The target is McrC from Coriobacteriaceae, a subunit of a 5-methylcytosine-specific restriction enzyme, and the sequence here may be one domain of it: MTSFLNEGARKTIISFHADKSELHRLYEKFILEYYRKHWSWLHPAAREIDRGTGDSAPDFLPRMLTDVTLTNGSKCLIIDAKCYGTILGTHYDKEILSPANLNQIFSYVMHAANAFDGEVSGMLLYAKVEDAELESESWLELGHTYHVRTLDLNQDFAGIAAQLDAIAGLVG
The binder is a 64-residue miniprotein, and its starting sequence is: EEEDEYSYEIVIDADEFVRETGNREIISQKKRFVIKVGPNFVIVVERTGDRVRIVFYFPDSRRR

Computed backbone of the complex, before any changes:
Amino acid sequence: MTSFLNEGARKTIISFHADKSELHRLYEKFILEYYRKHWSWLHPAAREIDRGTGDSAPDFLPRMLTDVTLTNGSKCLIIDAKCYGTILGTHYDKEILSPANLNQIFSYVMHAANAFDGEVSGMLLYAKVEDAELESESWLELGHTYHVRTLDLNQDFAGIAAQLDAIAGLVG
Amino acid sequence: EEEDEYSYEIVIDADEFVRETGNREIISQKKRFVIKVGPNFVIVVERTGDRVRIVFYFPDSRRR
């Protein structure tokens, strides 16, 4: 336990304060891998959403790639996994529900609804590693359900898994 | 049931890791690094050749 992860590369170990973008990507990969292992019948994947522009799209329009999409064929849940840096720094949960994040999940759900023959819902899933005052919320907007939740990483694995399983249970 | 190890593992190409994370240090002679996200969530990234192994590790979840 003490050594093999610490041998040869210990001098090159990156600090515990990883770049926000890097940590964000790794958090997304964990959630996707968890669902692939334990909820494979929900077809977990990162998926590209068709913007519906065809050949008319100018090059500056960004691709719409989900972090995690779960579906049972009649319901689809798009999860946007957020790891905000203020939890890891001196600031916490002030404005963690930014208009940009809310607009992004709204845009993803509405675009996905054009391509999916069933119910589409969206979720912002925020990583929580310190105290945060974000309550779980859900609402209906233009016929689609949206959720805001935290994934509390300050628990043992059984607690983390229970939170992820509850989310998958919304679909199937 | 392994009581000291809950983990999840992904293996991807090193160039894919760089493209997705922006972390070029993994290719410049560094072989691995450790990110402690919280007390019970650790990410270990290790390069072997042209591949990168990412392990999501929960060190104290079963012992508390």

McrC belongs to a bacterial defense system that cuts methylated DNA. The site on it is built mostly from a helix running from S21 to H38, flanked by the strand K11 to S15 and a patch around L153 to I160. It mixes greasy residues (L26, F30, F157, I160) with charged ones: E22 and E33 are acidic, while K29 and K37 are basic.

The starting binder lays a sheet across this surface. Its F41, I43, I54, F56 and F58 cover the target's L26 and F30, with F58 also reaching F157 and I160. Its Y6 rests on F157, and its Y8 spans F30 to H38 and hydrogen-bonds to H38. At the edge, its E20 forms a salt bridge with K29, its N23 hydrogen-bonds to E22, and its N40 hydrogen-bonds to the backbone of Q155.

Everything below is computed, not measured: the structures are models, and each verdict on binding reflects how a structure prediction model scored the interface.

The first mutant carries R32A, on the binder's second strand. After this swap, the binder is predicted to show parity in affinity with the best design so far, which stays as it is. R32 only grazes the target's F4, T12 and I13, so its long side chain probably has little to lose. With alanine there, the strand's backbone pairs with T12 and I14 of the target.

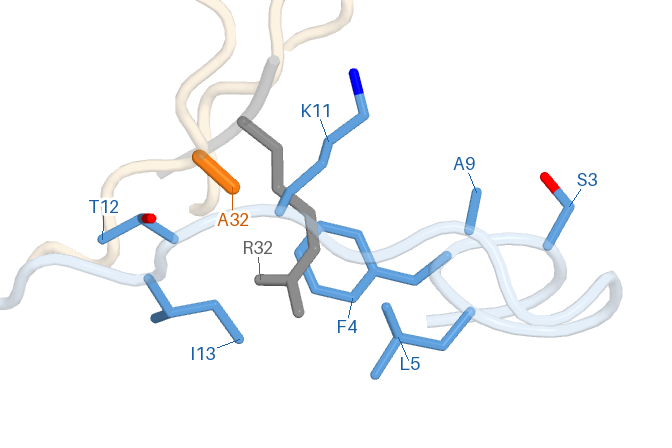
R32A on the binder, old side chain gray and new one orange, with the target's F4, K11, T12 and I13 in blue. Dashes in these pictures mark polar contacts in a single prediction; the description keeps to bonds found in a majority of the models.

Next come S7W, on the first strand, and N23H, in the loop after the helix. Predicted binding strength for the S7W + N23H mutant is lower than for the best design so far, so neither swap is kept. The new tryptophan finds only a glancing contact with the target's T2, where the serine had brushed K37. H23 still sits against E22 but loses the hydrogen bond N23 made, and the binder's K36 lets go of F16. The lost polar contact may matter, though the two swaps can't be separated.

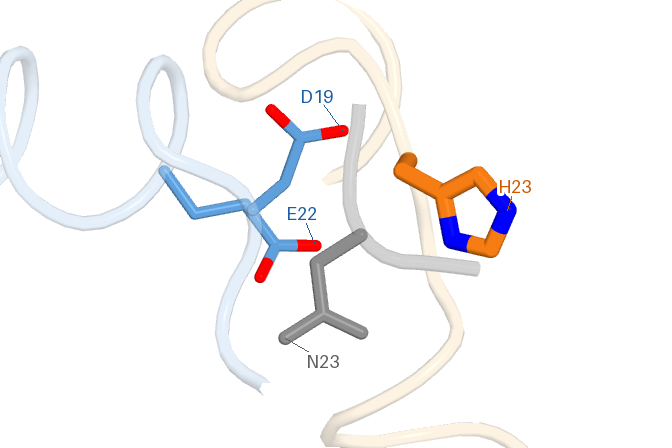
N23H beside the target's D19 and E22, with the old binder laid onto the new pose.

The K31V + P59R mutant changes the second strand and the end of the fourth. With both swaps introduced, the binder becomes a tighter one by prediction, and both are carried forward. K31 merely skims the target's T12, while V31 settles against I14, a greasy partner that suits it better than it would a lysine. P59 touches nothing steadily; R59 lies against F4, as do the binder's V42 and Y57. N40 trades its contact with Q155 for a hydrogen bond to D156. The wider contact is a plausible reason for the gain, but the pair shares the credit.

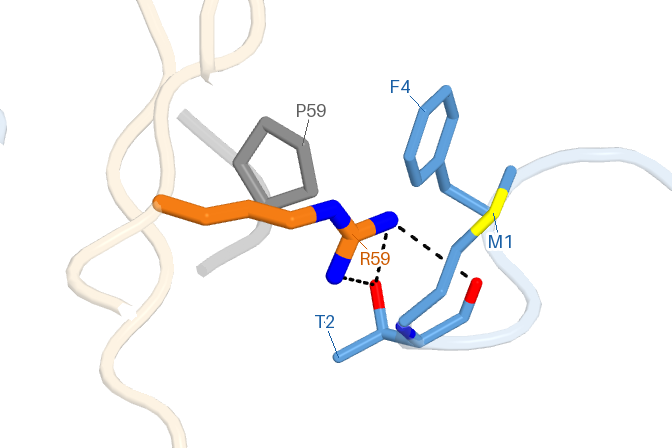
P59R on the binder, near the target's M1, T2 and F4.

F33K puts a charge in the middle of the second strand. After this swap, the binder is predicted to show a gain in affinity over the best design so far, and K33 is kept. The phenylalanine leans on the target's I14 and F16. The lysine gives that up for a salt bridge with E22, and since this is a lone swap, pairing opposite charges is the likely source of the gain. Elsewhere, the binder's V45 gains L26 and its V37 loses I87.

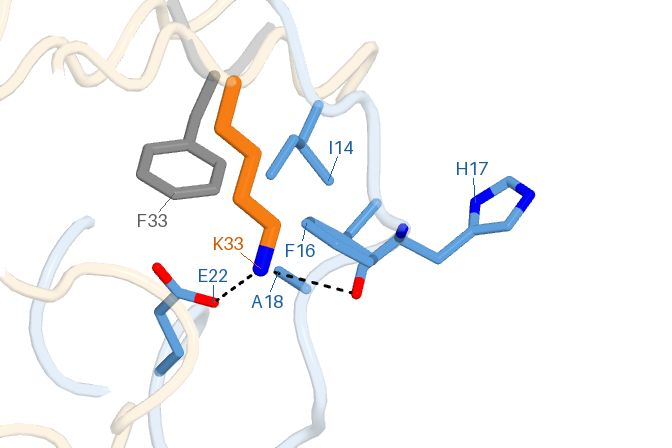
F33K on the binder, with the target's I14, F16, A18 and E22.

F17Y + R47P touches the helix and the third strand. Predicted binding strength for this mutant is higher than for the best design so far, and both swaps are carried forward. F17 sits near the target's E22 and L26 without really engaging them. Y17, which adds a hydroxyl to the same ring, hydrogen-bonds to E22 and rests against it. Position 47 has no steady target contact before or after, so the tyrosine is the visible change at the interface, though proline could still act through the binder's own fold.

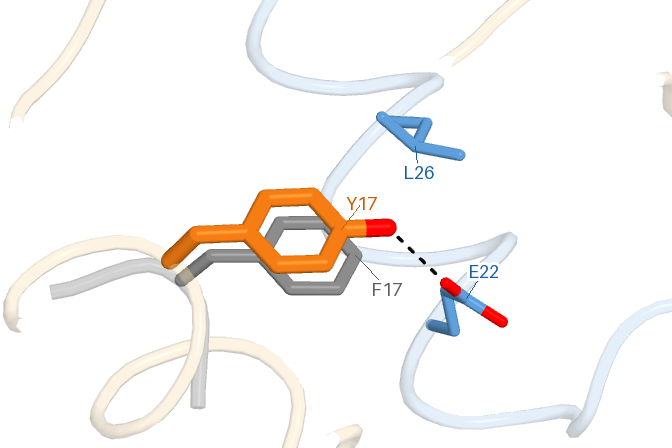
F17Y on the binder, facing the target's E22 and L26.

V42A + Y57R alters two neighboring strands. With these swaps, the binder becomes neither tighter nor weaker by prediction, and the best design so far stands. In the current model neither position keeps a steady contact with the target, with the old residues or the new. That fits a quiet result, even though one swap shrinks a side chain and the other adds a charge.

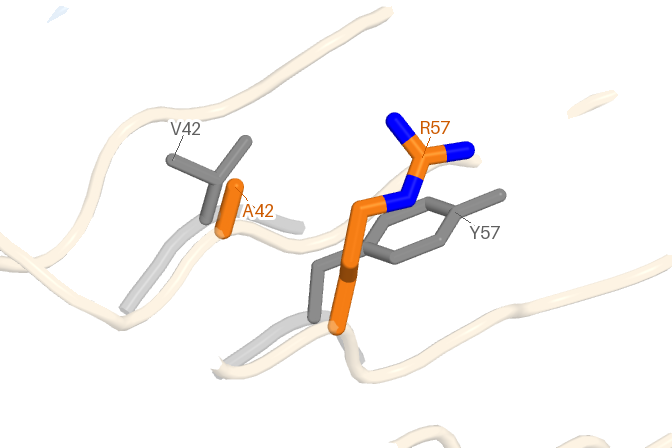
V42A and Y57R on the binder, with no target residue close enough to be drawn.

Y6K + V44I pairs a swap at the edge of the interface with one away from it. After both, the binder is predicted to show parity in affinity with the best design so far, which is unchanged. Y6 lies on the target's F157, ring against ring; K6 has no steady contact at all. The binder's F56 also loses L26. Position 44 doesn't touch the target either way, so the contacts don't show what makes up for these losses.

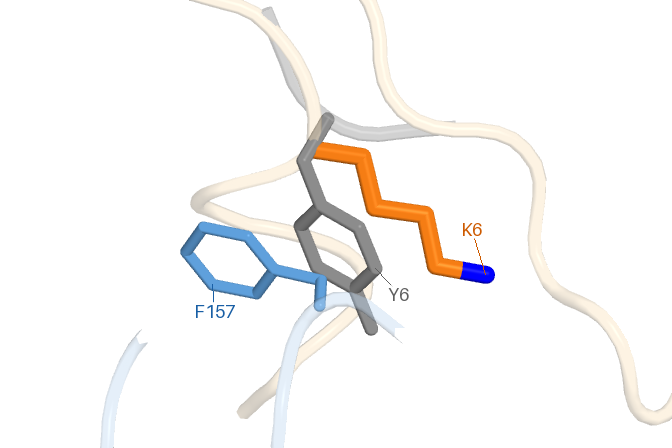
Y6K on the binder, near the target's F157.

K36Q + S61Y changes the second strand and the tail. Predicted binding strength for this mutant is level with the best design so far, and neither swap is adopted. K36 skims S15 and F16 of the target, while Q36 sits more firmly against F16 and L88. Y61, like the serine before it, stays at the fringe of D156. The modest gain in contact at position 36 doesn't translate into a predicted benefit.

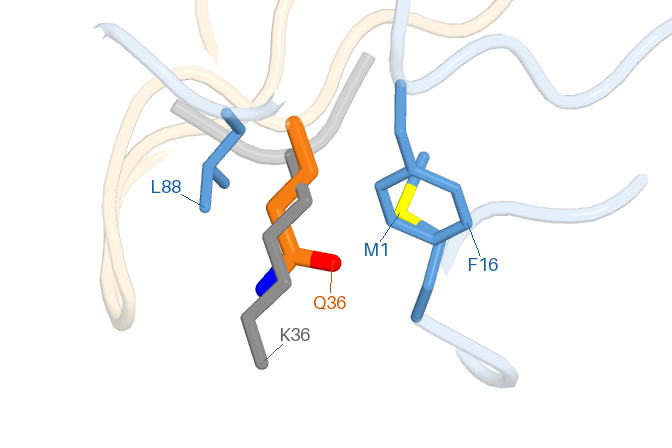
K36Q on the binder, with the target's M1, F16 and L88.

Y6K now appears by itself. With this swap, the binder becomes a weaker one by prediction, and Y6 stays. The lysine again leaves F157 uncovered, and this time the binder's N40 also loses its hydrogen bond to the backbone of Q155. Swapping an aromatic ring for a flexible charged chain likely costs contact with a greasy residue. Why the same swap is neutral alongside V44I remains unclear.

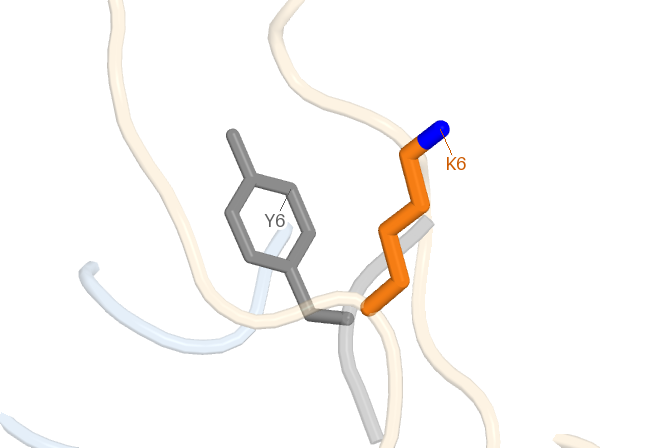
Y6K on the binder, with the old binder laid onto the new pose and no target residue close enough to be drawn.

Y8I + D60V replaces the most connected tyrosine and an acid in the tail. After these swaps, the binder is predicted to show parity in affinity with the best design so far, which carries on unchanged. I8 keeps the target's E33 and Y34 but drops F30, K37, H38 and F157, along with the hydrogen bond to H38. In partial exchange, the binder's Y6 now hydrogen-bonds to K37 and H38, and V60 covers F157 where D60 had sat close to the like-charged D156. Those gains may offset the losses, but the pair hides each swap's own effect.

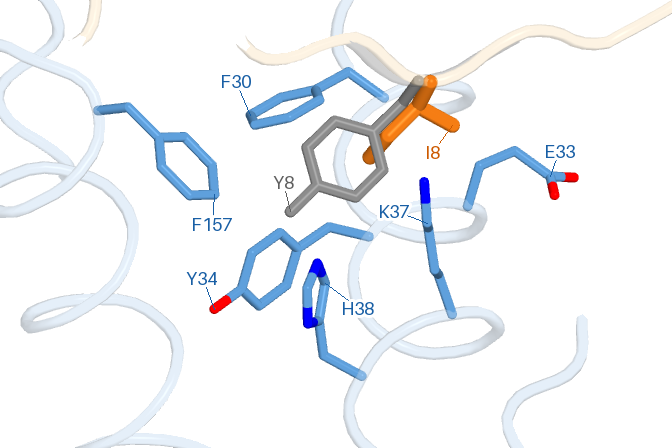
Y8I on the binder, with the target's F30, E33, Y34, K37, H38 and F157.

T21W + T48W adds two large rings, one on the helix and one on the third strand. Predicted binding strength for this mutant is lower than for the best design so far, so both threonines remain. W21 reaches more of the target than T21 does, adding L26 and K29 to E22 and R25. But the binder's N23 loses its contact and hydrogen bond with E22, and Y17 no longer rests on that residue. The bulk may be crowding out its neighbors. W48 touches nothing on the target.

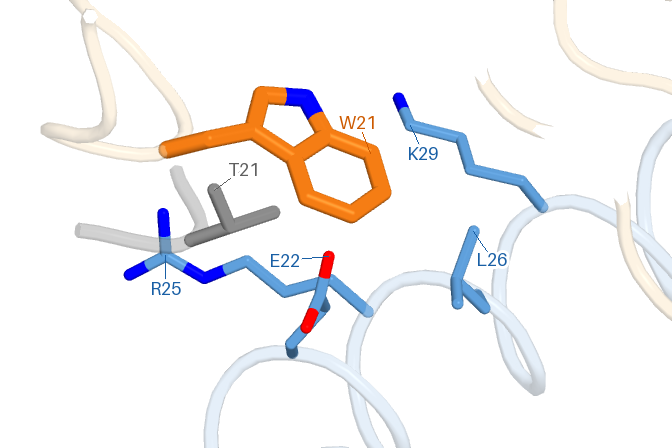
T21W on the binder, among the target's E22, R25, L26 and K29.

I10Q + K33I exchanges greasy for polar on one strand and charged for greasy on another. With both swaps, the binder becomes a much weaker one by prediction, and neither is kept. I10 nestles against the target's K29 and E33; Q10 hardly meets K29. At position 33, isoleucine can't form the salt bridge with E22 that lysine does. Losing that charge pair is a likely part of the drop, but how the damage divides between the two is unknown.

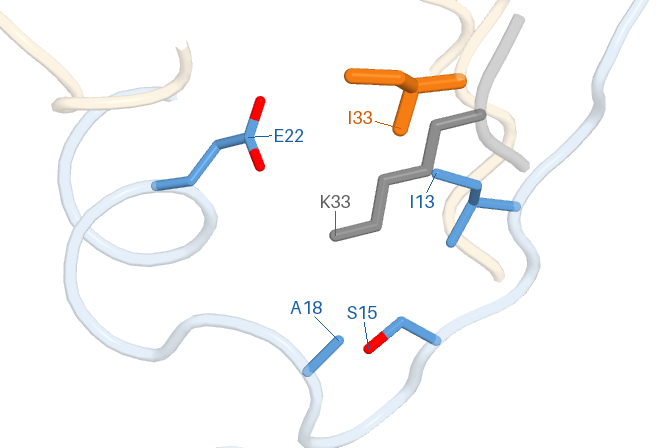
K33I on the binder, with the target's I13, S15, A18 and E22.

V37A + I43L makes two small changes among greasy residues. After them, the binder is predicted to show a large loss in affinity relative to the best design so far, which keeps V37 and I43. Yet the contacts look healthy: A37 sits against the target's L88, L43 still covers L26, and the binder's R32 picks up T12. Nothing in them accounts for so large a fall.

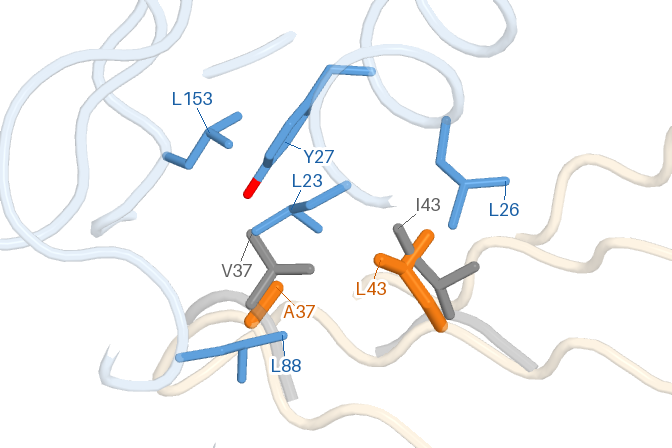
V37A and I43L on the binder, with the target's L23, L26, L88 and L153.

R32D returns to the second strand and reverses a charge. Predicted binding strength for this mutant is level with the best design so far, and R32 remains. The arginine brushes K11 and T12 of the target, and the aspartate brushes T12 and I13. With such loose contact on either side, the change of charge probably has little to act on.

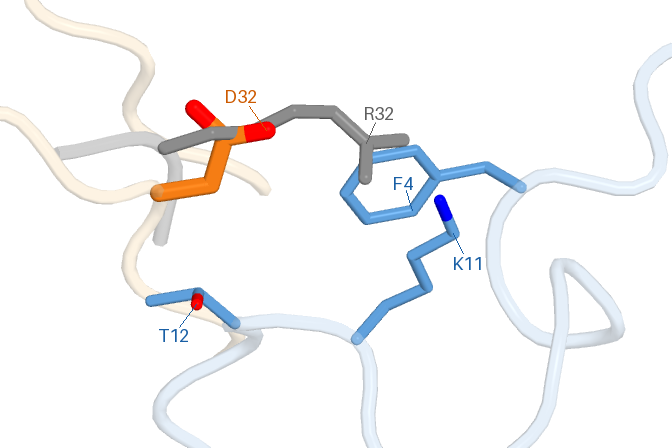
R32D on the binder, near the target's F4, K11 and T12.

E20R reverses a charge on the helix. With this swap, the binder becomes a weaker one by prediction, and E20 stays. The glutamate forms a salt bridge with the target's K29; the arginine lies against that same lysine with a matching positive charge. A new backbone hydrogen bond to R25 doesn't rescue the score. Attraction turned to repulsion is the likely reason.

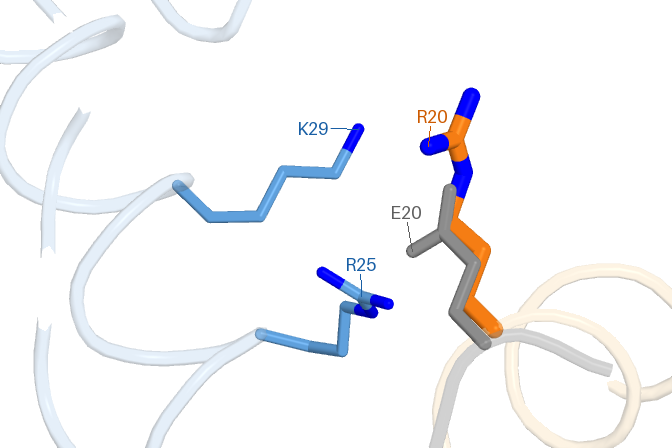
E20R on the binder, facing the target's R25 and K29.

S61R places a positive charge in the tail, near an acid. After this swap, the binder is predicted to show parity in affinity with the best design so far, and S61 is retained. Arginine could in principle pair with the target's D156, but in the model it only hovers near it, much as serine does.

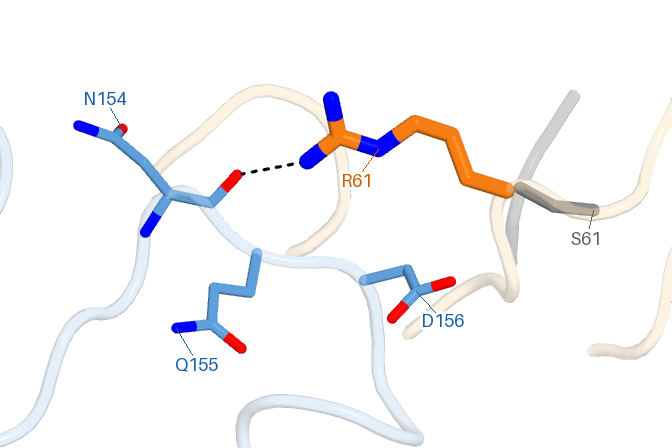
S61R on the binder, near the target's N154, Q155 and D156.

Y6E + N40H changes two residues that meet the target's F157 patch. Predicted binding strength for this mutant is lower than for the best design so far, so Y6 and N40 stay. E6 has only a faint contact with F157, and H40 loses both the hydrogen bond to the backbone of Q155 and the contact with D156. The binder's V45 and F56 also let go of L26 and K29, respectively. Losing the ring and the hydrogen bond both plausibly hurt, in unknown shares.

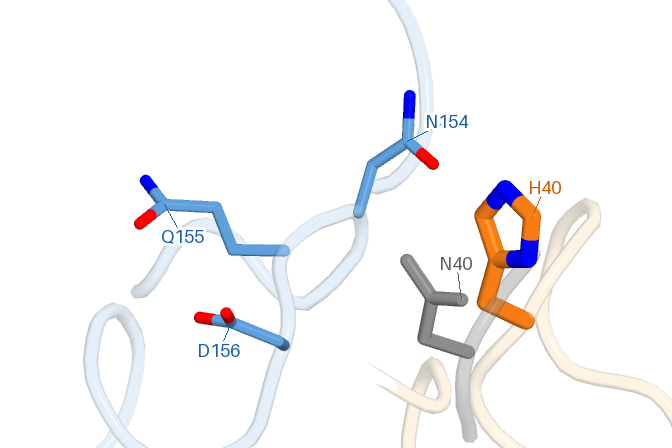
N40H on the binder, with the target's N154, Q155 and D156.

The overall best is therefore the design with K31V, P59R, F33K, F17Y and R47P, predicted to bind far better than the starting one: EEEDEYSYEIVIDADEYVRETGNREIISQKVRKVIKVGPNFVIVVEPTGDRVRIVFYFRDSRRR

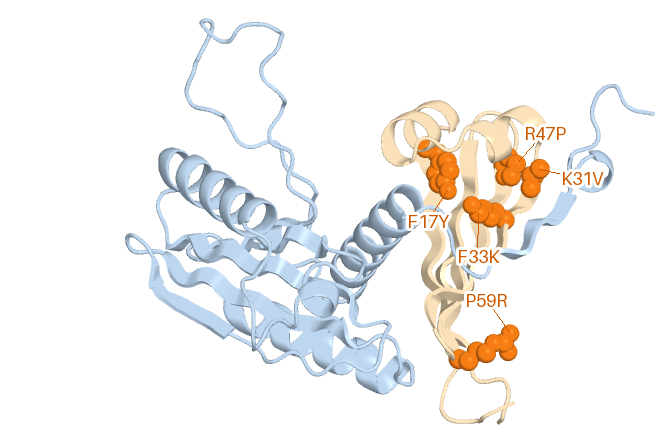
The whole final complex, target in pale blue and binder in pale orange, with the side chains that differ from the start as orange spheres.

What does this target want? Above all, the predictions favor matching its charges. E22 rewards a lysine at binder position 33, the clearest single gain here, and K29 calls for an acid at position 20, where arginine hurts. Around E22, tyrosine at 17 and asparagine at 23 add hydrogen bonds, though both were tested only alongside other swaps. A tryptophan at 21 looks risky in that crowded corner, with the same caveat.

The greasy stretch of L26, F30, F157 and I160 is covered by F41, I43, I54, F56 and F58. Only I43 was varied, and only together with V37; that pair is best left alone, though the contacts don't say why. An aromatic at position 6 suits F157, since lysine by itself weakens the prediction, even if one pairing hides the cost. Isoleucine at 10 and asparagine at 40 also seem worth keeping, on evidence from paired swaps. Y8 makes many contacts, yet isoleucine there breaks even when D60 changes too.

At the edge, valine at 31 and arginine at 59 are favored as a pair. Position 32 accepts alanine or aspartate, and position 61 accepts arginine, with no predicted gain. What to avoid is like charge facing K29, a greasy residue in place of the lysine that meets E22, and added bulk that costs its neighbors their contacts.